Shaping a nanobody against a Streptomyces DUF1905 protein

The starting design is a nanobody that sits against a short helix and the adjoining loops of its target, a DUF1905 domain-containing protein from Streptomyces. All structures and binding changes here are computed predictions, not laboratory observations.

Target sequence: MSIVTRLHIDNGELTVRLPWRWALAARRRTVRLPLRFVDEVRVEPNWWRAVRPRPDPGYRFRPGRWCVGEIKHTRGRDFIALRARGPALVVSTSGRQAPYTRLALSTADPEADAARIRQGAKT

Starting nanobody: EVQLQESGGGLVQAGGSLRLSCAASGSTGGIFLAGWYRQAPGKQREVVAVIIFGGTTEYVDSVKGRFTISRDNAKNTVYLQMNSLKPEDTAVYYCNVLFASYDGTEEWGKGTLVTVSS

Computed backbone of the complex, before any changes:
């Protein structure tokens, strides 16, 4: 069984639940994003392209296993939780009140999850 | 402004070798991530090989054991050594580089054609 994040949408909010090992690395179990902030949802076929290039990254990386954490940048912060292989679900946000500028996540079915998030954001 | 220039493509017989180079001109604070991608006629561009942050390399399965990606940071150059070439490797090869900066800068080369004859 592949270790990935689990996504739930309820009451207009996206909840991302991390596997325990990733939660230890990220120092948090869940990440929440109100859907009203969602701007674009895409599936990035190459997970490494979802990691914002920074000289002093705030994430932890174990090659072939996982890449998790926050990436602070000039316009806010990204959250990443990646299995370090395969595609990544990328959720971009808008509005200065958004808790994140971008989420980059490994999920079991990124295309299905992207569709669910897009549909939820329309409401 | 940074520009990427690929070189080393050409026509080669099946079983032969080529070495692609991708030189970055300009200064942007160093290479964060670099890779080679290819696009055959009528197909979408696909990853071939990448050097990920921390020096880890990844390859598409069809080239494992035959292709080797490397880089020379002093020259801001990325290489792809292609051995045991097959006609299926025929494509335009593009280098792609993400540079380390506060906002990050991604650049693509213009492409170099590799043709492998049977």
């Amino acid at each position: 069984m592949s270790i990935v994040t689990r996504l739930h949408i309820d009451n207009g909010e996206l909840t991302v639940r991390l596997p325990w090992r990733w939660a230890l690395a990220a120092r948090r179990r869940t990440v929440r994003l109100p859907l009203r902030f969602v701007d674009e949802v895409r599936v990035e076929p190459n997970w490494w392209r979802a990691v914002r290039p920074r000289p002093d990254p705030g994430y932890r990386f174990r090659p072939g296993r996982w890449c998790v954490g926050e990436i602070k940048h000039t316009r806010g912060r990204d959250f990443i939780a990646l299995r370090a292989r395969g595609p990544a679900l990328v959720v971009s946000t808008s509005g200065r009140q958004a808790p994140y500028t971008r989420l980059a996540l490994s999920t079991a079915d990124p295309e299905a999850d992207a569709a669910r998030i897009r549909q939820g954001a329309k409401t | 402004e940074v520009q990427l220039q690929e070189s080393g493509g050409g026509l080669v017989q099946a079983g032969g070798s080529l070495r692609l180079s991708c030189a970055a001109s300009g200064s942007t604070g160093g290479i964060f991530l670099a890779g080679w991608y290819r696009q055959a006629p009528g197909k979408q561009r696909e990853v071939v090989a990448v050097i990920i942050f921390g020096g880890t390399t990844e390859y598409v399965d069809s080239v494992k054991g035959r292709f080797t990606i490397s880089r020379d940071n002093a020259k801001n150059t990325v290489y792809l050594q292609m051995n045991s070439l097959k006609p299926e490797d025929t494509a335009v090869y593009y280098c792609n580089v993400l540079f380390a900066s506060y906002d990050g800068t991604e650049e693509w080369g213009k492409g170099t054609l590799v043709t492998v004859s049977s």

Residues are numbered sequentially along each chain, not by an antibody scheme. The binder's L33, V47, V50 and I52 gather around the target's helical W48, while binder F53 in CDR2 lies among target W47, V51, Y59, F61 and C67. Binder F32 and L98 touch the target's P53, and binder N96 and E106 meet its R49. Each candidate is made from the incumbent, the best design so far, and compared with it.

What does F32H+L33V+I52V+G55S do across CDR1 and CDR2? The modelled interface improves, and this candidate becomes the incumbent. H32 keeps the phenylalanine's contact with target P53, and its polar ring also touches target V51 and hydrogen bonds to that residue's backbone. The smaller V33 and V52 still meet target W48, though V52 no longer reaches target F61, and S55 makes no lasting contact. Elsewhere, binder T56 picks up F61 and binder E58 hydrogen bonds to target W47, while binder F53 and L98 lose C67 and P53 respectively. The mutations arrive together, so none can be credited alone.

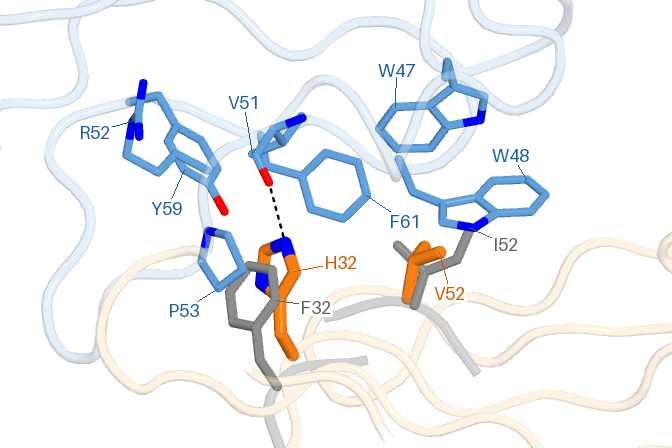
F32H and I52V near target W47, W48, V51, P53 and F61, with old side chains gray, new ones orange and target residues blue. In every panel, a dashed line is a polar contact in that particular model; the text follows the consensus of the predictions, so the two can differ.

How does A100N in CDR3 fare? Predicted binding is about the same, so the incumbent stays. The alanine only grazes target P53, R54 and P55, whereas asparagine rests against R54 and hydrogen bonds to its backbone. Binder H32 meanwhile loses its packing with target V51. An added hydrogen bond need not bring a net gain.

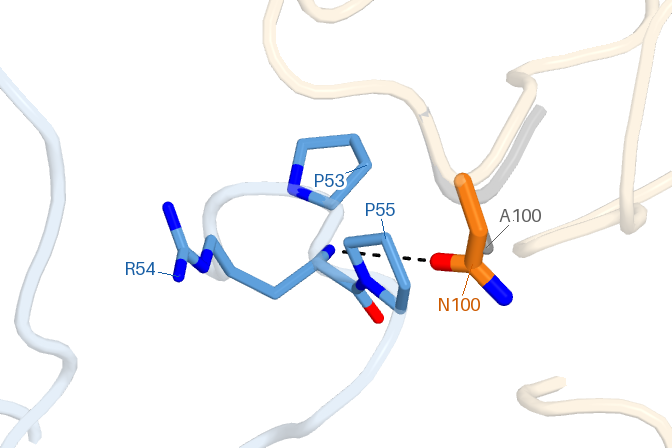
A100N beside target P53, R54 and P55.

What happens with N96E, also in CDR3? The modelled interface deteriorates sharply. The asparagine hydrogen bonds to target R49, and glutamate might seem a natural partner for arginine, yet the candidate cannot be placed reliably on the target. Binder E106 already pairs with R49, so a second, longer acid may crowd the site or repel the first.

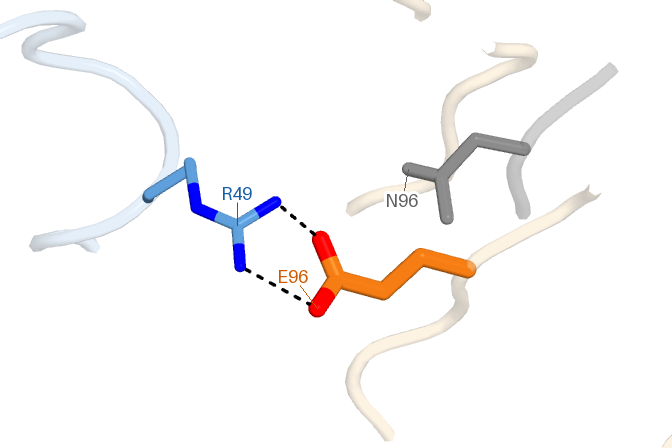
N96E with target R49.

How does CDR2 respond to V50R? This is a much poorer predicted binder. The valine offers a compact, nonpolar surface to target W48. With arginine, no dependable arrangement of the complex emerges, plausibly because a long, charged side chain finds no room beside that tryptophan.

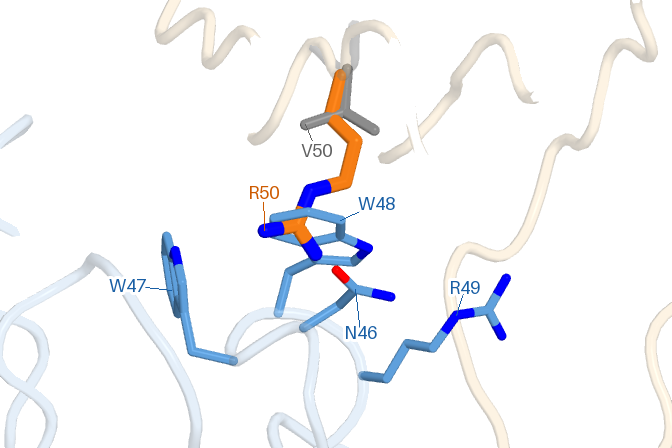
V50R, laid onto the earlier design's pose, near target N46, W47, W48 and R49.

What comes of H32L in CDR1? The modelled interface deteriorates severely, leaving the nanobody's position uncertain. Leucine cannot make histidine's hydrogen bond to the backbone of target V51. But the starting phenylalanine also lacks that bond, so a flat ring against target P53 may matter as well.

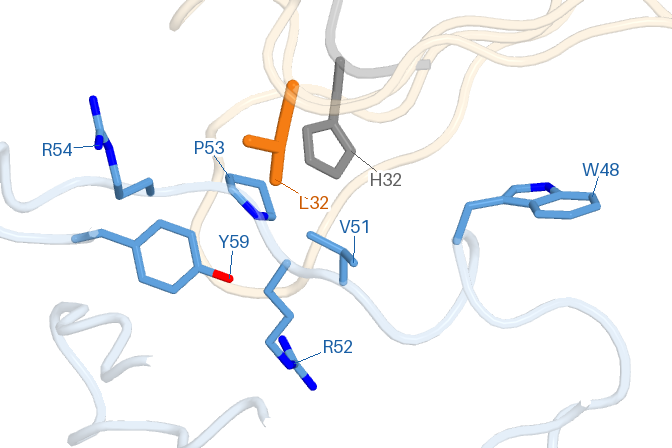
H32L among target W48, V51, R52, P53 and Y59.

What is the effect of V50I in CDR2? The candidate is a far poorer predicted binder, with no trustworthy placement. Isoleucine keeps valine's branching and nonpolar character and adds just one carbon. The result suggests that space beside target W48 is very tight.

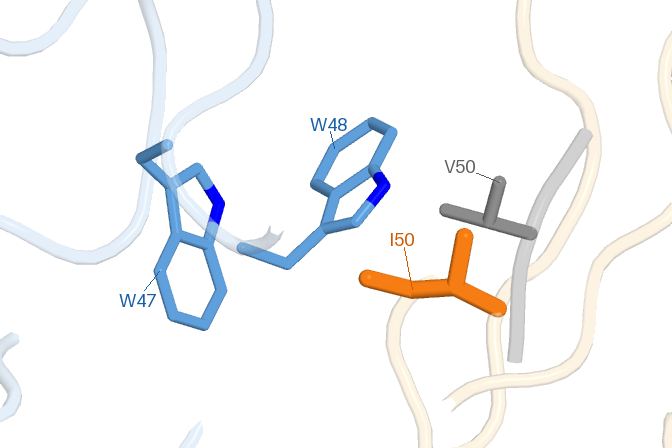
V50I next to target W47 and W48.

How does V50F compare with the incumbent? The modelled interface again deteriorates greatly, and the binding geometry is unresolved. A phenyl ring could in principle stack with target W48, but it needs much more room than valine. Charged, aliphatic and aromatic replacements fare alike here, which points to size as the shared problem.

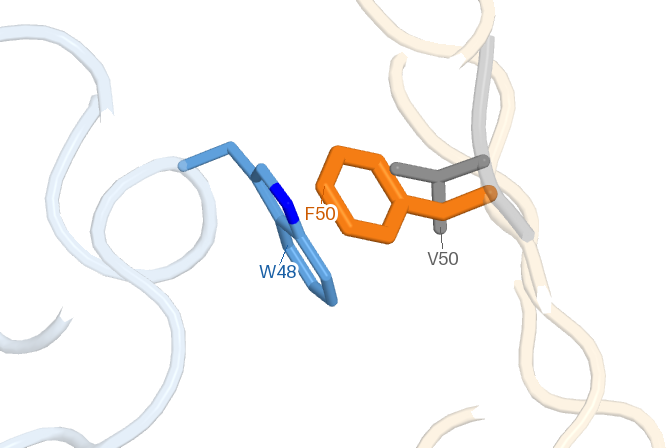
V50F with target W48.

What does V33F bring to CDR1? It yields a much poorer predicted binder that has no convincing fit to the target. Position 33 also faces target W48, and both leucine and valine make that contact. A rigid aromatic ring is probably too bulky for the gap.

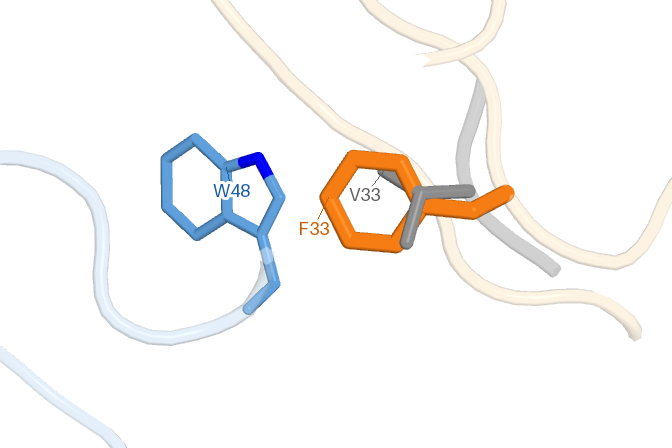
V33F, laid onto the earlier design's pose, beside target W48.

What follows from T56Q in CDR2? The candidate is a better predicted binder and becomes the incumbent. Glutamine preserves threonine's contacts with target F61 and P63 and adds hydrogen bonds to the backbone of target G64 and A84. Its longer reach and terminal amide probably explain the gain, which comes even though binder H32 loses its packing with target V51.

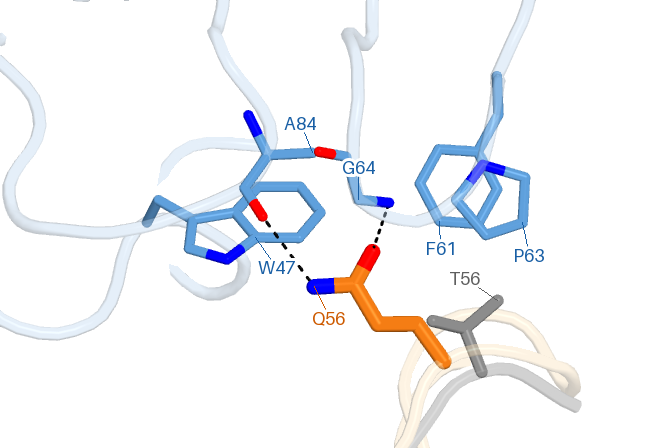
T56Q near target F61, P63, G64 and A84.

How does F53L play out in CDR2? The modelled interface deteriorates heavily. The phenylalanine nestles among target W47, W48, V51, Y59 and F61, whereas leucine reaches only Y59. Binder Y102 also gives up target P55 and picks up H73. Being hydrophobic is apparently not enough, as this largely aromatic pocket seems to need a broad ring.

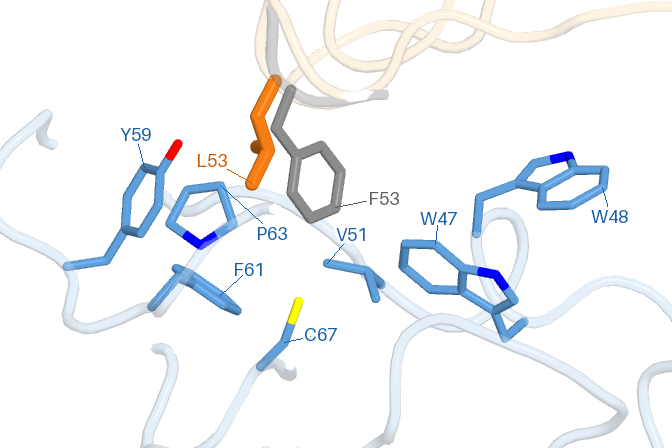
F53L among target W47, W48, V51, Y59 and F61.

What results from H32Y+S101R+Y102I+E106D, spanning CDR1 and CDR3? This combination is a far poorer predicted binder, and its orientation is unclear. Tyrosine enlarges the ring that bonds to the backbone of target V51, and arginine replaces a serine that just brushes target P53 and P55. Isoleucine removes the ring lying against target R54 and P55, while aspartate shortens the acid paired with target R49. Any of these could contribute, and their effects cannot be separated.

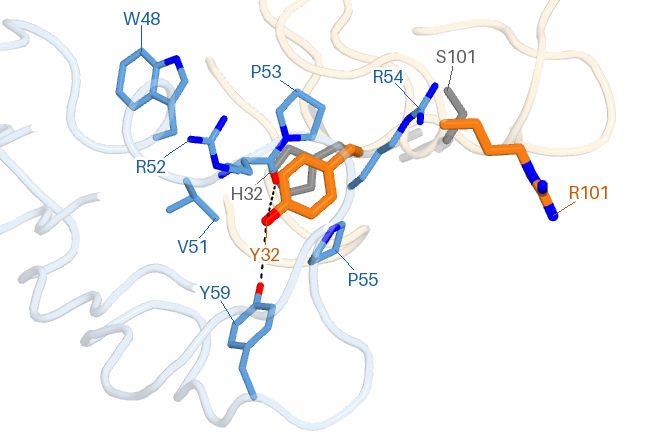
H32Y and S101R near target V51, R52, P53, R54 and P55.

What difference does F99Y make in CDR3? The modelled interface deteriorates, though less drastically. Phenylalanine only skims target P53, and tyrosine only skims target R52. Binder Y37, L98 and Y102 gain contacts with target W48, R49 and H73 respectively, but binder H32 loses P53, and binder Q56 loses F61 and its bond to A84. The added hydroxyl may act indirectly by shifting the nanobody, since its own contacts do not explain the result.

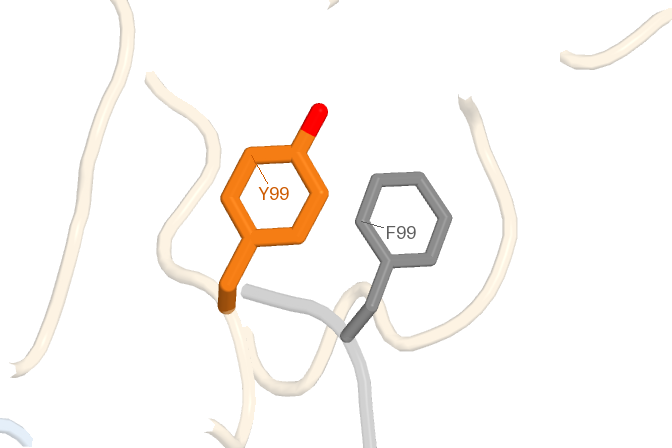
F99Y, with no target residue close enough to be drawn.

How does H32P+V50Y+Q56S+A100P fare across the CDRs? It is a much poorer predicted binder, for which no credible complex is found. P32 cannot donate a hydrogen bond to target V51, Y50 puts bulk beside target W48, and S56 is probably too short to bridge target G64 and A84. P100 restricts the CDR3 backbone. The outcome agrees with the earlier enlargements at position 50, but no single mutation can be blamed.

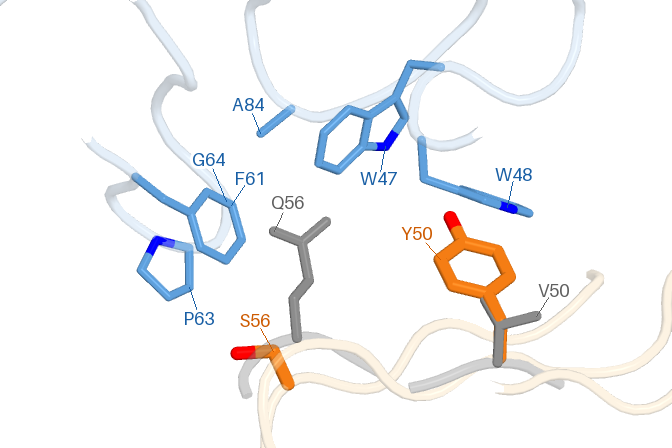
Q56S and V50Y, laid onto the earlier design's pose, near target W47, W48, F61, P63, G64 and A84.

What happens with F53V in CDR2? The modelled interface deteriorates steeply, and the nanobody has no well-defined seat. Valine is smaller even than leucine and presumably leaves much of the pocket between target W47, Y59 and F61 unfilled.

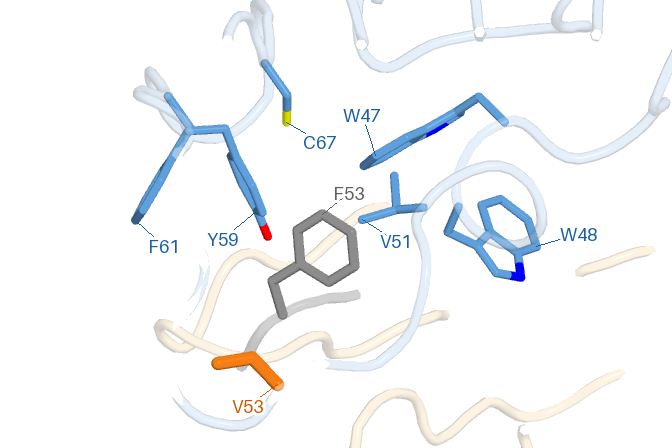
F53V among target W47, W48, V51, Y59 and F61.

What does L98I do in CDR3? The modelled interface improves greatly, and the candidate becomes the incumbent. The leucine makes only glancing contact with target W48 and R49, whereas isoleucine settles against target P53. Binder H32 regains its packing with target V51, although binder V47 loses W48 and binder N96 loses its bond to R49. Branching closer to the backbone may fit the proline better at the same side-chain size.

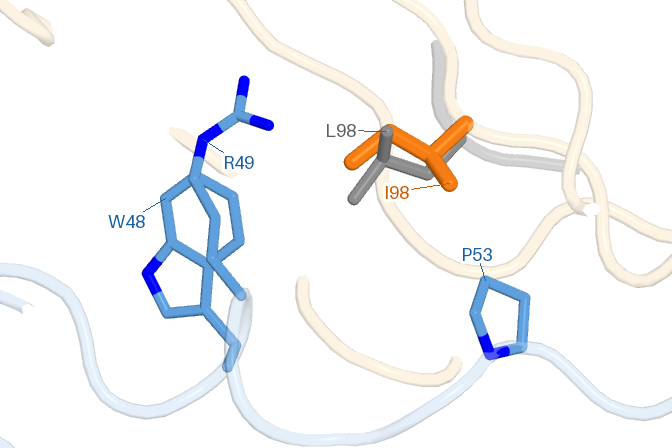
L98I near target W48, R49 and P53.

The best design overall carries F32H+L33V+I52V+G55S+T56Q+L98I. It is a far better predicted binder than the start, and its interface is modelled with confidence.

Final nanobody: EVQLQESGGGLVQAGGSLRLSCAASGSTGGIHVAGWYRQAPGKQREVVAVIVFGSQTEYVDSVKGRFTISRDNAKNTVYLQMNSLKPEDTAVYYCNVIFASYDGTEEWGKGTLVTVSS

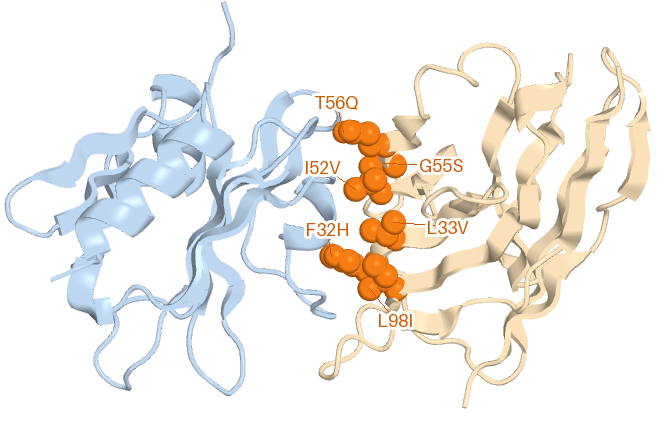
The whole final complex, with the target pale blue, the binder pale orange and side chains that differ from the start as orange spheres.

For this target, the predictions favor compact nonpolar side chains around its W48, supplied by binder V33, V50 and V52, and a phenylalanine at binder position 53 to fill the neighboring aromatic pocket. They favor H32 and I98 against the target's P53, with H32 bonding to the backbone of V51, and a long amide at binder position 56 to reach the backbone of target G64 and A84. Around this core, binder E106 and Y37 engage target R49, binder E58 bonds to target W47, and binder Y102 covers target R54 and P55. The predictions argue against anything larger than valine at binder position 50, a bulky ring at 33, a smaller aliphatic side chain at 53, leucine at 32, glutamate at 96 and tyrosine at 99.